Scientist: What surface does this minibinder cover? The target, a DNA repair protein or one domain of it, is: MNKTKNKHQPESKSHDTIGEQHNGISESQILAWAESILEARFKRSNYITSPSHTREYLSVTLADKEREVFCMIYLDSQHGIIDFEILFHGTIDAASVYPREVVKSALKYNAAAIILAHNHPSGSPEPSSADKRITDQIITALKTVDIRVLDHLIVGGTQSISFAELGLL

The starting binder is: MSRRARQVLRALRRLRRLGGDQRIQRILFRMSIAFPAVLERAEEGETEEVRSDLSILLEIANALIAIAERRRRRRRRRQ

Here is the predicted structure of the unmutated complex.
Amino acid sequence: MNKTKNKHQPESKSHDTIGEQHNGISESQILAWAESILEARFKRSNYITSPSHTREYLSVTLADKEREVFCMIYLDSQHGIIDFEILFHGTIDAASVYPREVVKSALKYNAAAIILAHNHPSGSPEPSSADKRITDQIITALKTVDIRVLDHLIVGGTQSISFAELGLL
Amino acid sequence: MSRRARQVLRALRRLRRLGGDQRIQRILFRMSIAFPAVLERAEEGETEEVRSDLSILLEIANALIAIAERRRRRRRRRQ
């Protein structure tokens, strides 16, 4: 008499000491699988960046950061989403945000356009003079290589602002 | 919103709270853009394509949650 075999119960989790290449390969394989599915079924070229959806994502993601982070959303020539990156950590100023590194990363992603974002842990989304100056420097640097800056979003707690909406772009 | 769509929403919220490295953050961002687009199509009627898209988004989110939870447990044990 043949019985239908059930999948056996998972074993005890592996030891941290042996959490070894099997765990590393397993996580890397899962992440690669996820990336492959997203590209195959949800191709970035099929999704044009929605300002409201992007702003909502960034507002939720950045609201609770204890430190300032500076983020990039990379877009192709059809404004389809290429990728998202947290590029800098720490206070946003000339000593911590480097237009050269923004240009290098935008070229690495083959971006035609980008959206900038960062947060203010203070809870105020008000743009500082330093925020405005670094934004202008990035726009100037990227213009030389034909990459547009579409917006700069600042998240302060539950509030956010858009440079484009405020006419600062 | 359907039961499956609510499951995806809850999973994405959980994954955002758990956090992750840059690779996980990029995947989460891609899903966070894709999910509202699927919901917009669902407003015209829940097709098999919509249900399939929601199911795969849920599967990805749960897999990433599992990774994030494992990493959190490893950090706690080292402290």
């Amino acid at each position: 008499m043949n019985k239908t075999k059930n999948k056996h119960q998972p074993e005890s989790k592996s030891h941290d000491t042996i959490g070894e290449q099997h765990n590393g390969i397993s996580e890397s394989q899962i992440l690669a699988w996820a990336e492959s599915i997203l590209e195959a079924r949800f191709k970035r070229s099929n999704y044009i960046t929605s300002p409201s959806h992007t702003r909502e994502y960034l507002s939720v993601t950045l609201a609770d950061k204890e430190r300032e982070v500076f983020c990039m959303i990379y877009l192709d020539s059809q404004h389809g989403i290429i990728d998202f990156e947290i590029l800098f950590h720490g206070t946003i100023d000339a000593a911590s945000v480097y237009p050269r590194e923004v240009v290098k990363s935008a070229l690495k992603y083959n971006a035609a356009a980008i959206i900038l974002a960062h947060n203010h842990p203070s809870g105020s989304p008000e743009p500082s003079s330093a925020d405005k100056r670094i934004t202008d420097q990035i726009i100037t640097a990227l213009k030389t290589v034909d990459i547009r800056v579409l917006d700069h979003l600042i998240v302060g707690g539950t509030q956010s602002i858009s440079f484009a909406e405020l006419g600062l772009l | 919103m359907s039961r499956r769509a609510r499951q995806v929403l809850r999973a994405l919220r959980r994954l955002r709270r758990l956090g992750g490295d840059q690779r996980i953050q990029r995947i989460l961002f891609r899903m966070s853009i894709a999910f509202p687009a699927v919901l917009e199509r669902a407003e015209e009627g829940e097709t098999e394509e919509v249900r399939s898209d929601l199911s795969i988004l849920l599967e990805i989110a749960n897999a990433l949650i599992a990774i994030a939870e494992r990493r959190r447990r490893r950090r706690r044990r080292r402290q």

Colleague: Mostly a helical face, with adjoining loops and strands. Binder helix 2 runs from the target's Leu31 and Leu38 across to Tyr57 and Phe84, while helix 3 covers its Glu27, Trp33 and Phe42. All structures and outcomes here are computed, with no experiment behind them.

Scientist: Each trial edits the parent, the best design so far. Up, down or flat: predicted binding after F29T in helix 2 and E59L in helix 3?

Colleague: Down. Binder Phe29 nestles among the target's Tyr57, Ile73, Ile81 and Phe84, whereas threonine makes no lasting contact. Binder residue 59 meets target Trp33 either way. Losing the ring is the likelier cause, but the edits come together and the pose shifts.

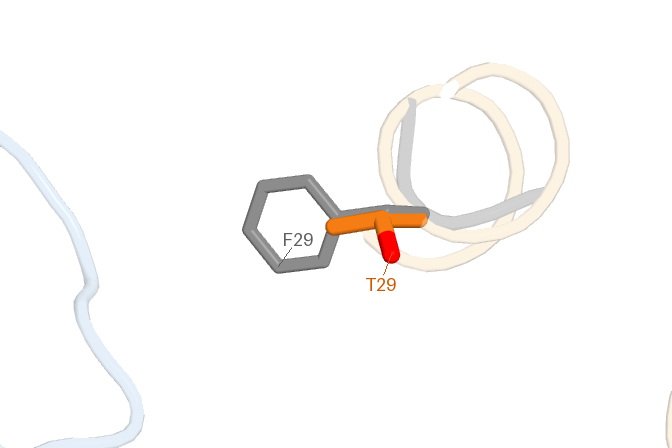
F29T, with the old binder overlaid on the new pose, old side chain gray and new orange; target residues, blue in close-ups, are too distant to appear. Throughout, dashed lines are the polar contacts of just the one model drawn; only those that persist from model to model count as bonds in the text.

Scientist: If we make L28H in helix 2, do we lose affinity?

Colleague: No, we are predicted to gain it, and this becomes the parent. Leucine only grazes target Tyr57, while histidine rests against it. A flat, polar ring plausibly suits a tyrosine neighbour.

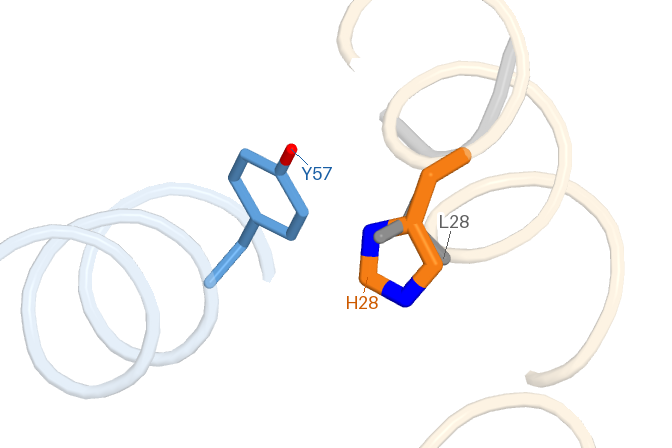
L28H beside target Tyr57.

Scientist: Do R71E and R74K, in helix 3, favour or disfavour binding?

Colleague: Neither, by prediction, so the parent stays. Both arginines lose salt bridges to target Glu27, and the new glutamate puts a negative charge near it. That this costs so little suggests those bridges are dispensable.

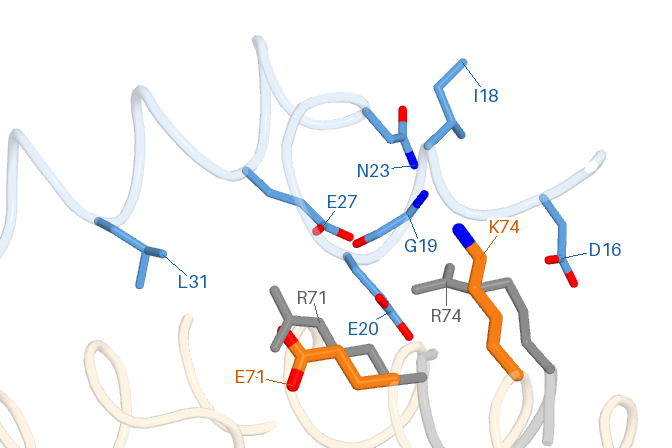
R71E and R74K near target Glu20, Glu27 and Leu31.

Scientist: Is the effect of A37S and V38S, in helix 2, positive, negative or null?

Colleague: Null for predicted affinity, and neither is kept. Binder Ala37 touches target Ser45 and Ile48, while serine merely brushes His53. Binder residue 38 skims target Phe42 in both versions. Small polar groups seem tolerated here.

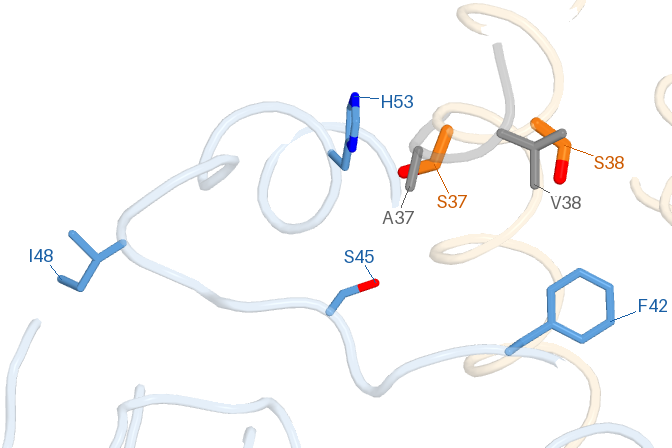
A37S and V38S with target Phe42, Ser45, Ile48 and His53.

Scientist: Does the Q22W variant, altered in helix 2, bind more tightly than the parent?

Colleague: No, modelled binding is weaker. Binder Gln22 hydrogen-bonds to the backbone of target Phe84 and Ile86, and tryptophan finds no stable contact. This strand apparently suits a flexible amide that can both donate and accept hydrogen bonds.

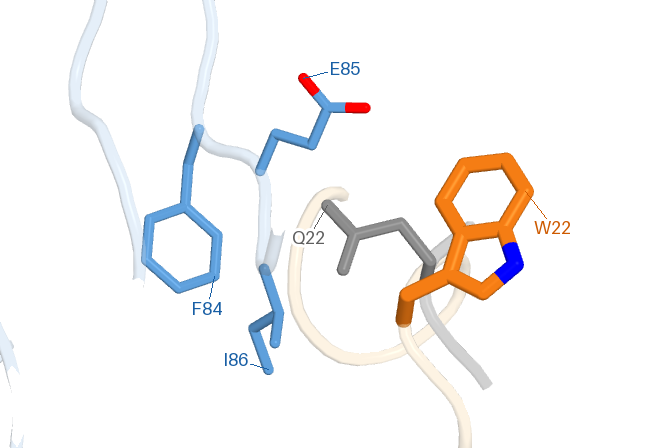
Q22W by target Phe84, Glu85 and Ile86.

Scientist: Does F29L improve recognition of the target?

Colleague: No, predicted recognition worsens. Leucine still reaches the target's Tyr57, Ile73 and Ile81 but misses Phe84, and binder Ile33 comes away from Ile81. Being hydrophobic seems insufficient; the pocket probably needs the phenyl ring's size and shape.

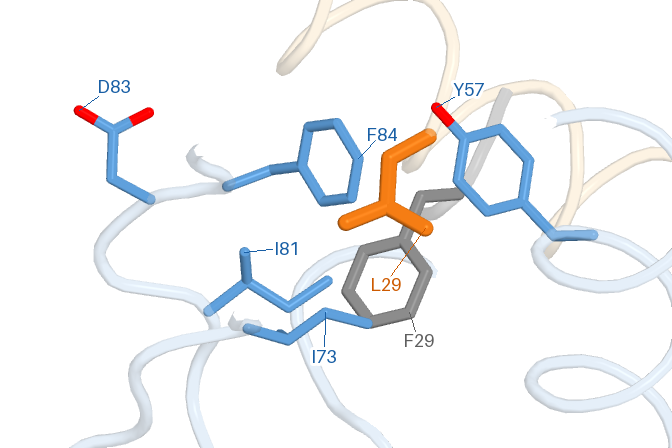
F29L among target Tyr57, Ile73, Ile81, Asp83 and Phe84.

Scientist: Up, down or flat after M31L and S32F in helix 2?

Colleague: Up, as predicted, and both enter the parent. Binder Phe32 lies against target Glu56 as well as Tyr57, which the serine already touches. Leu31 makes less contact with target Leu38 than methionine does. The ring's broader coverage may explain the gain, though neither edit is tested alone.

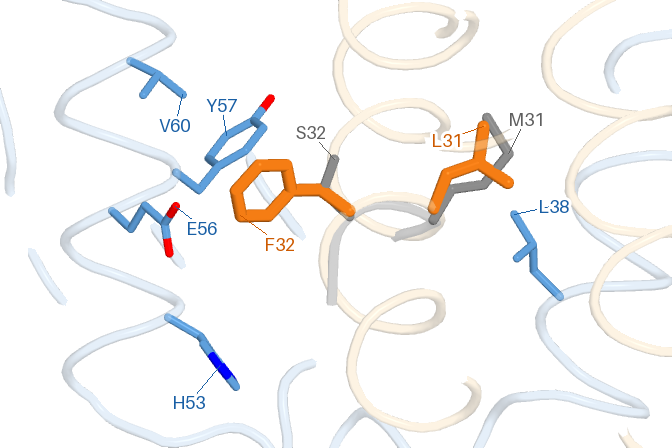
M31L and S32F with target Leu38, Glu56 and Tyr57.

Scientist: With Q22S and I33L, both in helix 2, do we lose affinity?

Colleague: Yes, predicted affinity falls sharply. Serine drops the hydrogen bond to the backbone of target Ile86. Leucine trades isoleucine's target partners, Thr49 and Ile81, for Asn46. Binder His28 also leaves target Tyr57, and Phe29 leaves Ile73, so the disturbance seems to spread along the helix.

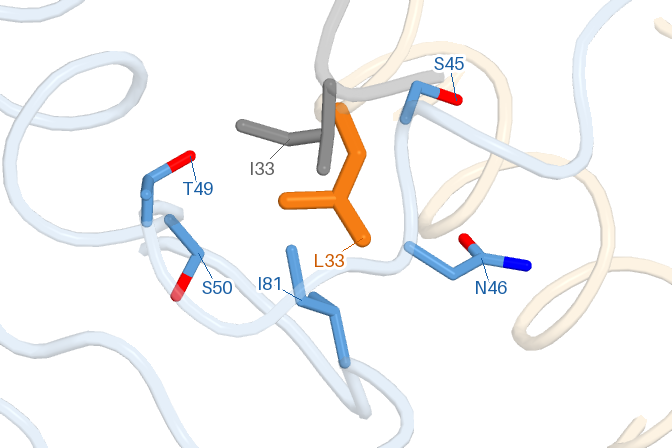
I33L near target Asn46, Thr49 and Ile81.

Scientist: Does A63R in helix 3 favour or disfavour binding?

Colleague: It is predicted to do neither, and is not kept. Arginine's long chain leans on target Ile30 and Trp33, which alanine hardly reaches. The contacts don't explain why that brings no gain.

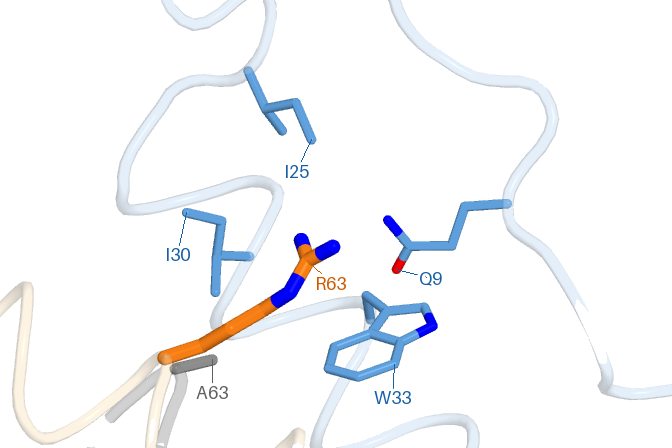
A63R beside target Ile30 and Trp33.

Scientist: F29Y with F32M: positive, negative or null?

Colleague: Strongly negative for predicted affinity. Tyrosine keeps all of Phe29's partners, while methionine holds target Tyr57 but lets go of Glu56. Burying a hydroxyl in a greasy pocket could be costly, as could losing the ring at binder position 32, but the pair cannot be separated.

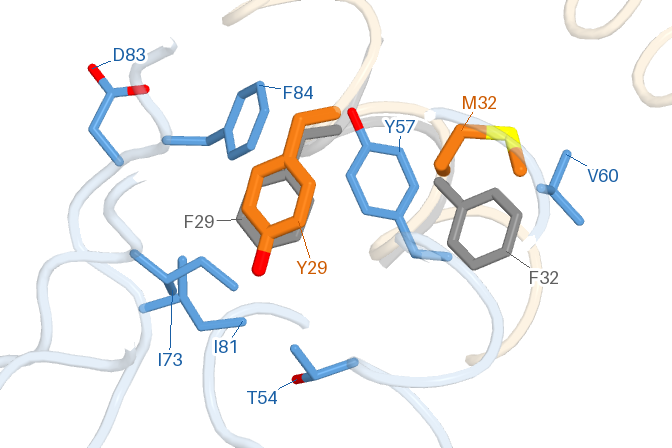
F29Y and F32M around target Tyr57, Ile73, Ile81 and Phe84.

Scientist: Does the I56L variant, altered in helix 3, bind more tightly than the parent?

Colleague: No, computed binding is essentially unchanged, so isoleucine stays. Both side chains touch target Arg41, and leucine adds Ile37, while binder Ala37 slips off target Ser45 and Ile48. Either branched hydrophobic residue seems adequate.

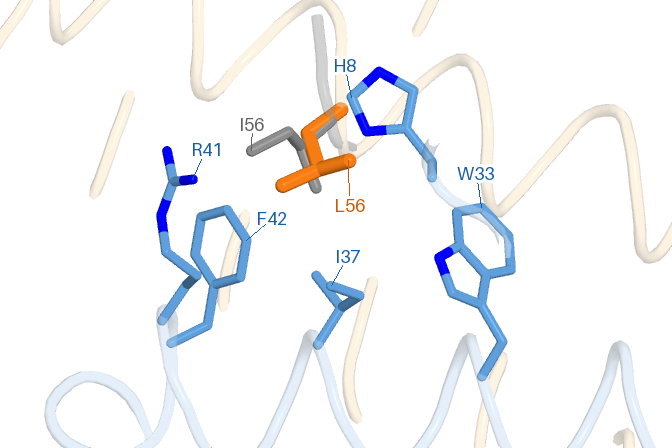
I56L near target Trp33, Ile37, Arg41 and Phe42.

Scientist: Do H28L and helix 3's I67V improve recognition?

Colleague: No, it is predicted to worsen. Leucine still touches target Tyr57, but binder Phe32 loses target Glu56. The shorter valine keeps target Glu27 and Ile30 without reaching Leu31. The result fits the earlier preference for histidine, although valine may contribute.

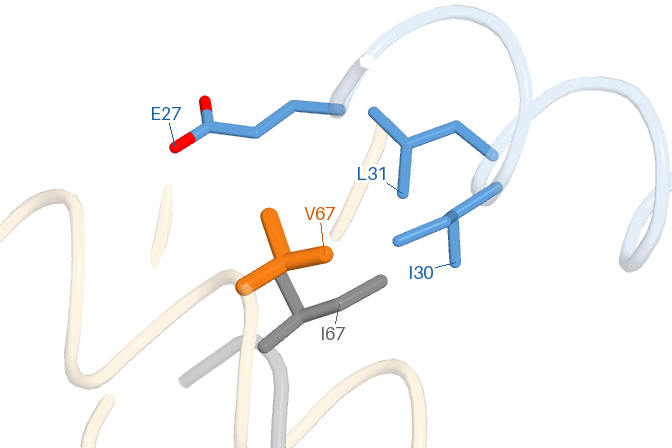
I67V with target Glu27, Ile30 and Leu31.

Scientist: Up, down or flat after I33M and I67L?

Colleague: Down, in the prediction. Binder Leu67 preserves isoleucine's contacts. Met33 moves from target Thr49 and Ile81 to Tyr47, His53 and Thr54, and binder Ala37 loses its partners. That rearrangement points to position 33, without proving it responsible.

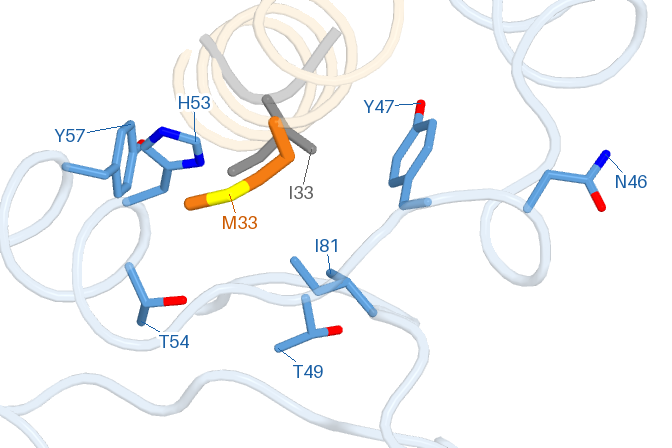
I33M among target Tyr47, Thr49, His53, Thr54 and Ile81.

Scientist: If we make Q22D and I33F, do we lose affinity?

Colleague: Yes, predicted affinity drops. Aspartate is shorter than glutamine, cannot donate the same hydrogen bond, and only brushes target Ile86 and His89. Phenylalanine keeps target Thr49 and Ile81 and adds Tyr47, His53, Thr54 and Tyr57, yet binder His28 loses Tyr57. The ring may crowd its neighbours, or the missing hydrogen bond may outweigh it.

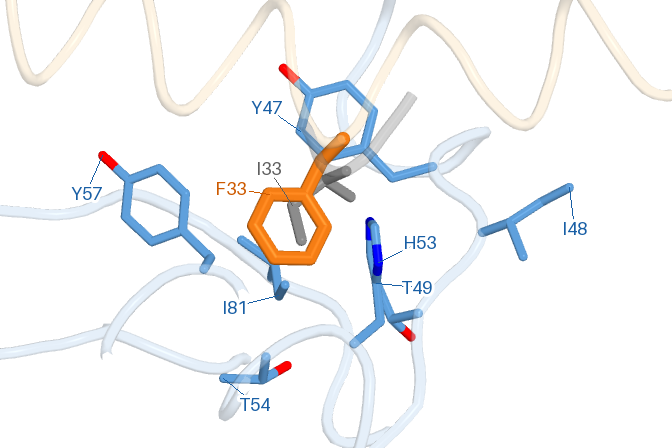
I33F with target Tyr47, Thr49, His53, Tyr57 and Ile81.

Scientist: Do P36R and E40D, in helix 2, favour or disfavour binding?

Colleague: They favour it, by prediction, and both are kept. Arginine retains proline's contact with target His53 and adds a salt bridge to Glu56. Binder Asp40 just skims His53, where glutamate has no regular partner. The charge pair is a plausible cause, and removing proline may steady the helix, but neither edit is isolated.

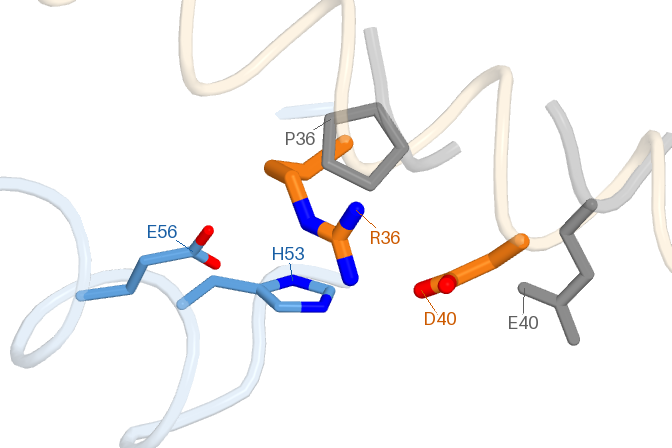
P36R and E40D beside target His53 and Glu56.

Scientist: Which design is best overall?

Colleague: That one, carrying L28H, M31L, S32F, P36R and E40D. It has a confidently modelled interface and is predicted to bind far better than the start: MSRRARQVLRALRRLRRLGGDQRIQRIHFRLFIAFRAVLDRAEEGETEEVRSDLSILLEIANALIAIAERRRRRRRRRQ

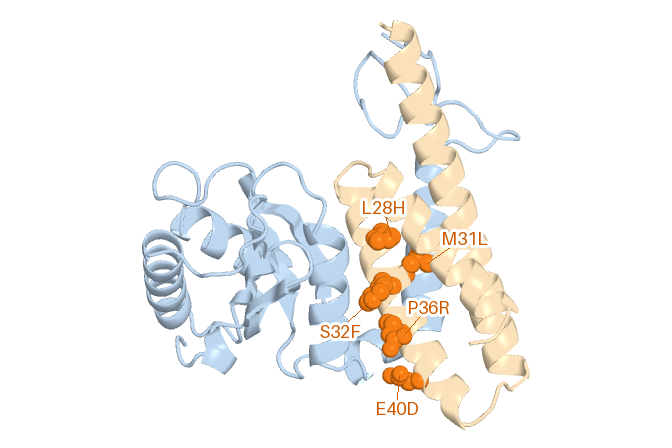
The final complex, target pale blue and binder pale orange, with side chains that differ from the start as orange spheres.

Scientist: What does this target want from a binder?

Colleague: The predictions favour rings around target Tyr57: binder Phe29 in the hydrophobic pocket, His28, which hydrogen-bonds to that tyrosine in the final model, and probably Phe32. Binder Arg36 supplies a positive charge for target Glu56. On helix 3, hydrophobic Ile56, Ile60 and Ile67 cover the target's Phe42, Trp33 and Leu31, though leucine serves equally at 56.

They favour keeping binder Gln22, even though its backbone hydrogen bonds are absent from the final model, and Ile33, although its replacements all come with other edits. Extra contact at binder position 63 brings nothing, and the arginines at 71 and 74 appear replaceable. Above all, the predictions argue against shrinking Phe29 or putting a bulky ring in place of Gln22.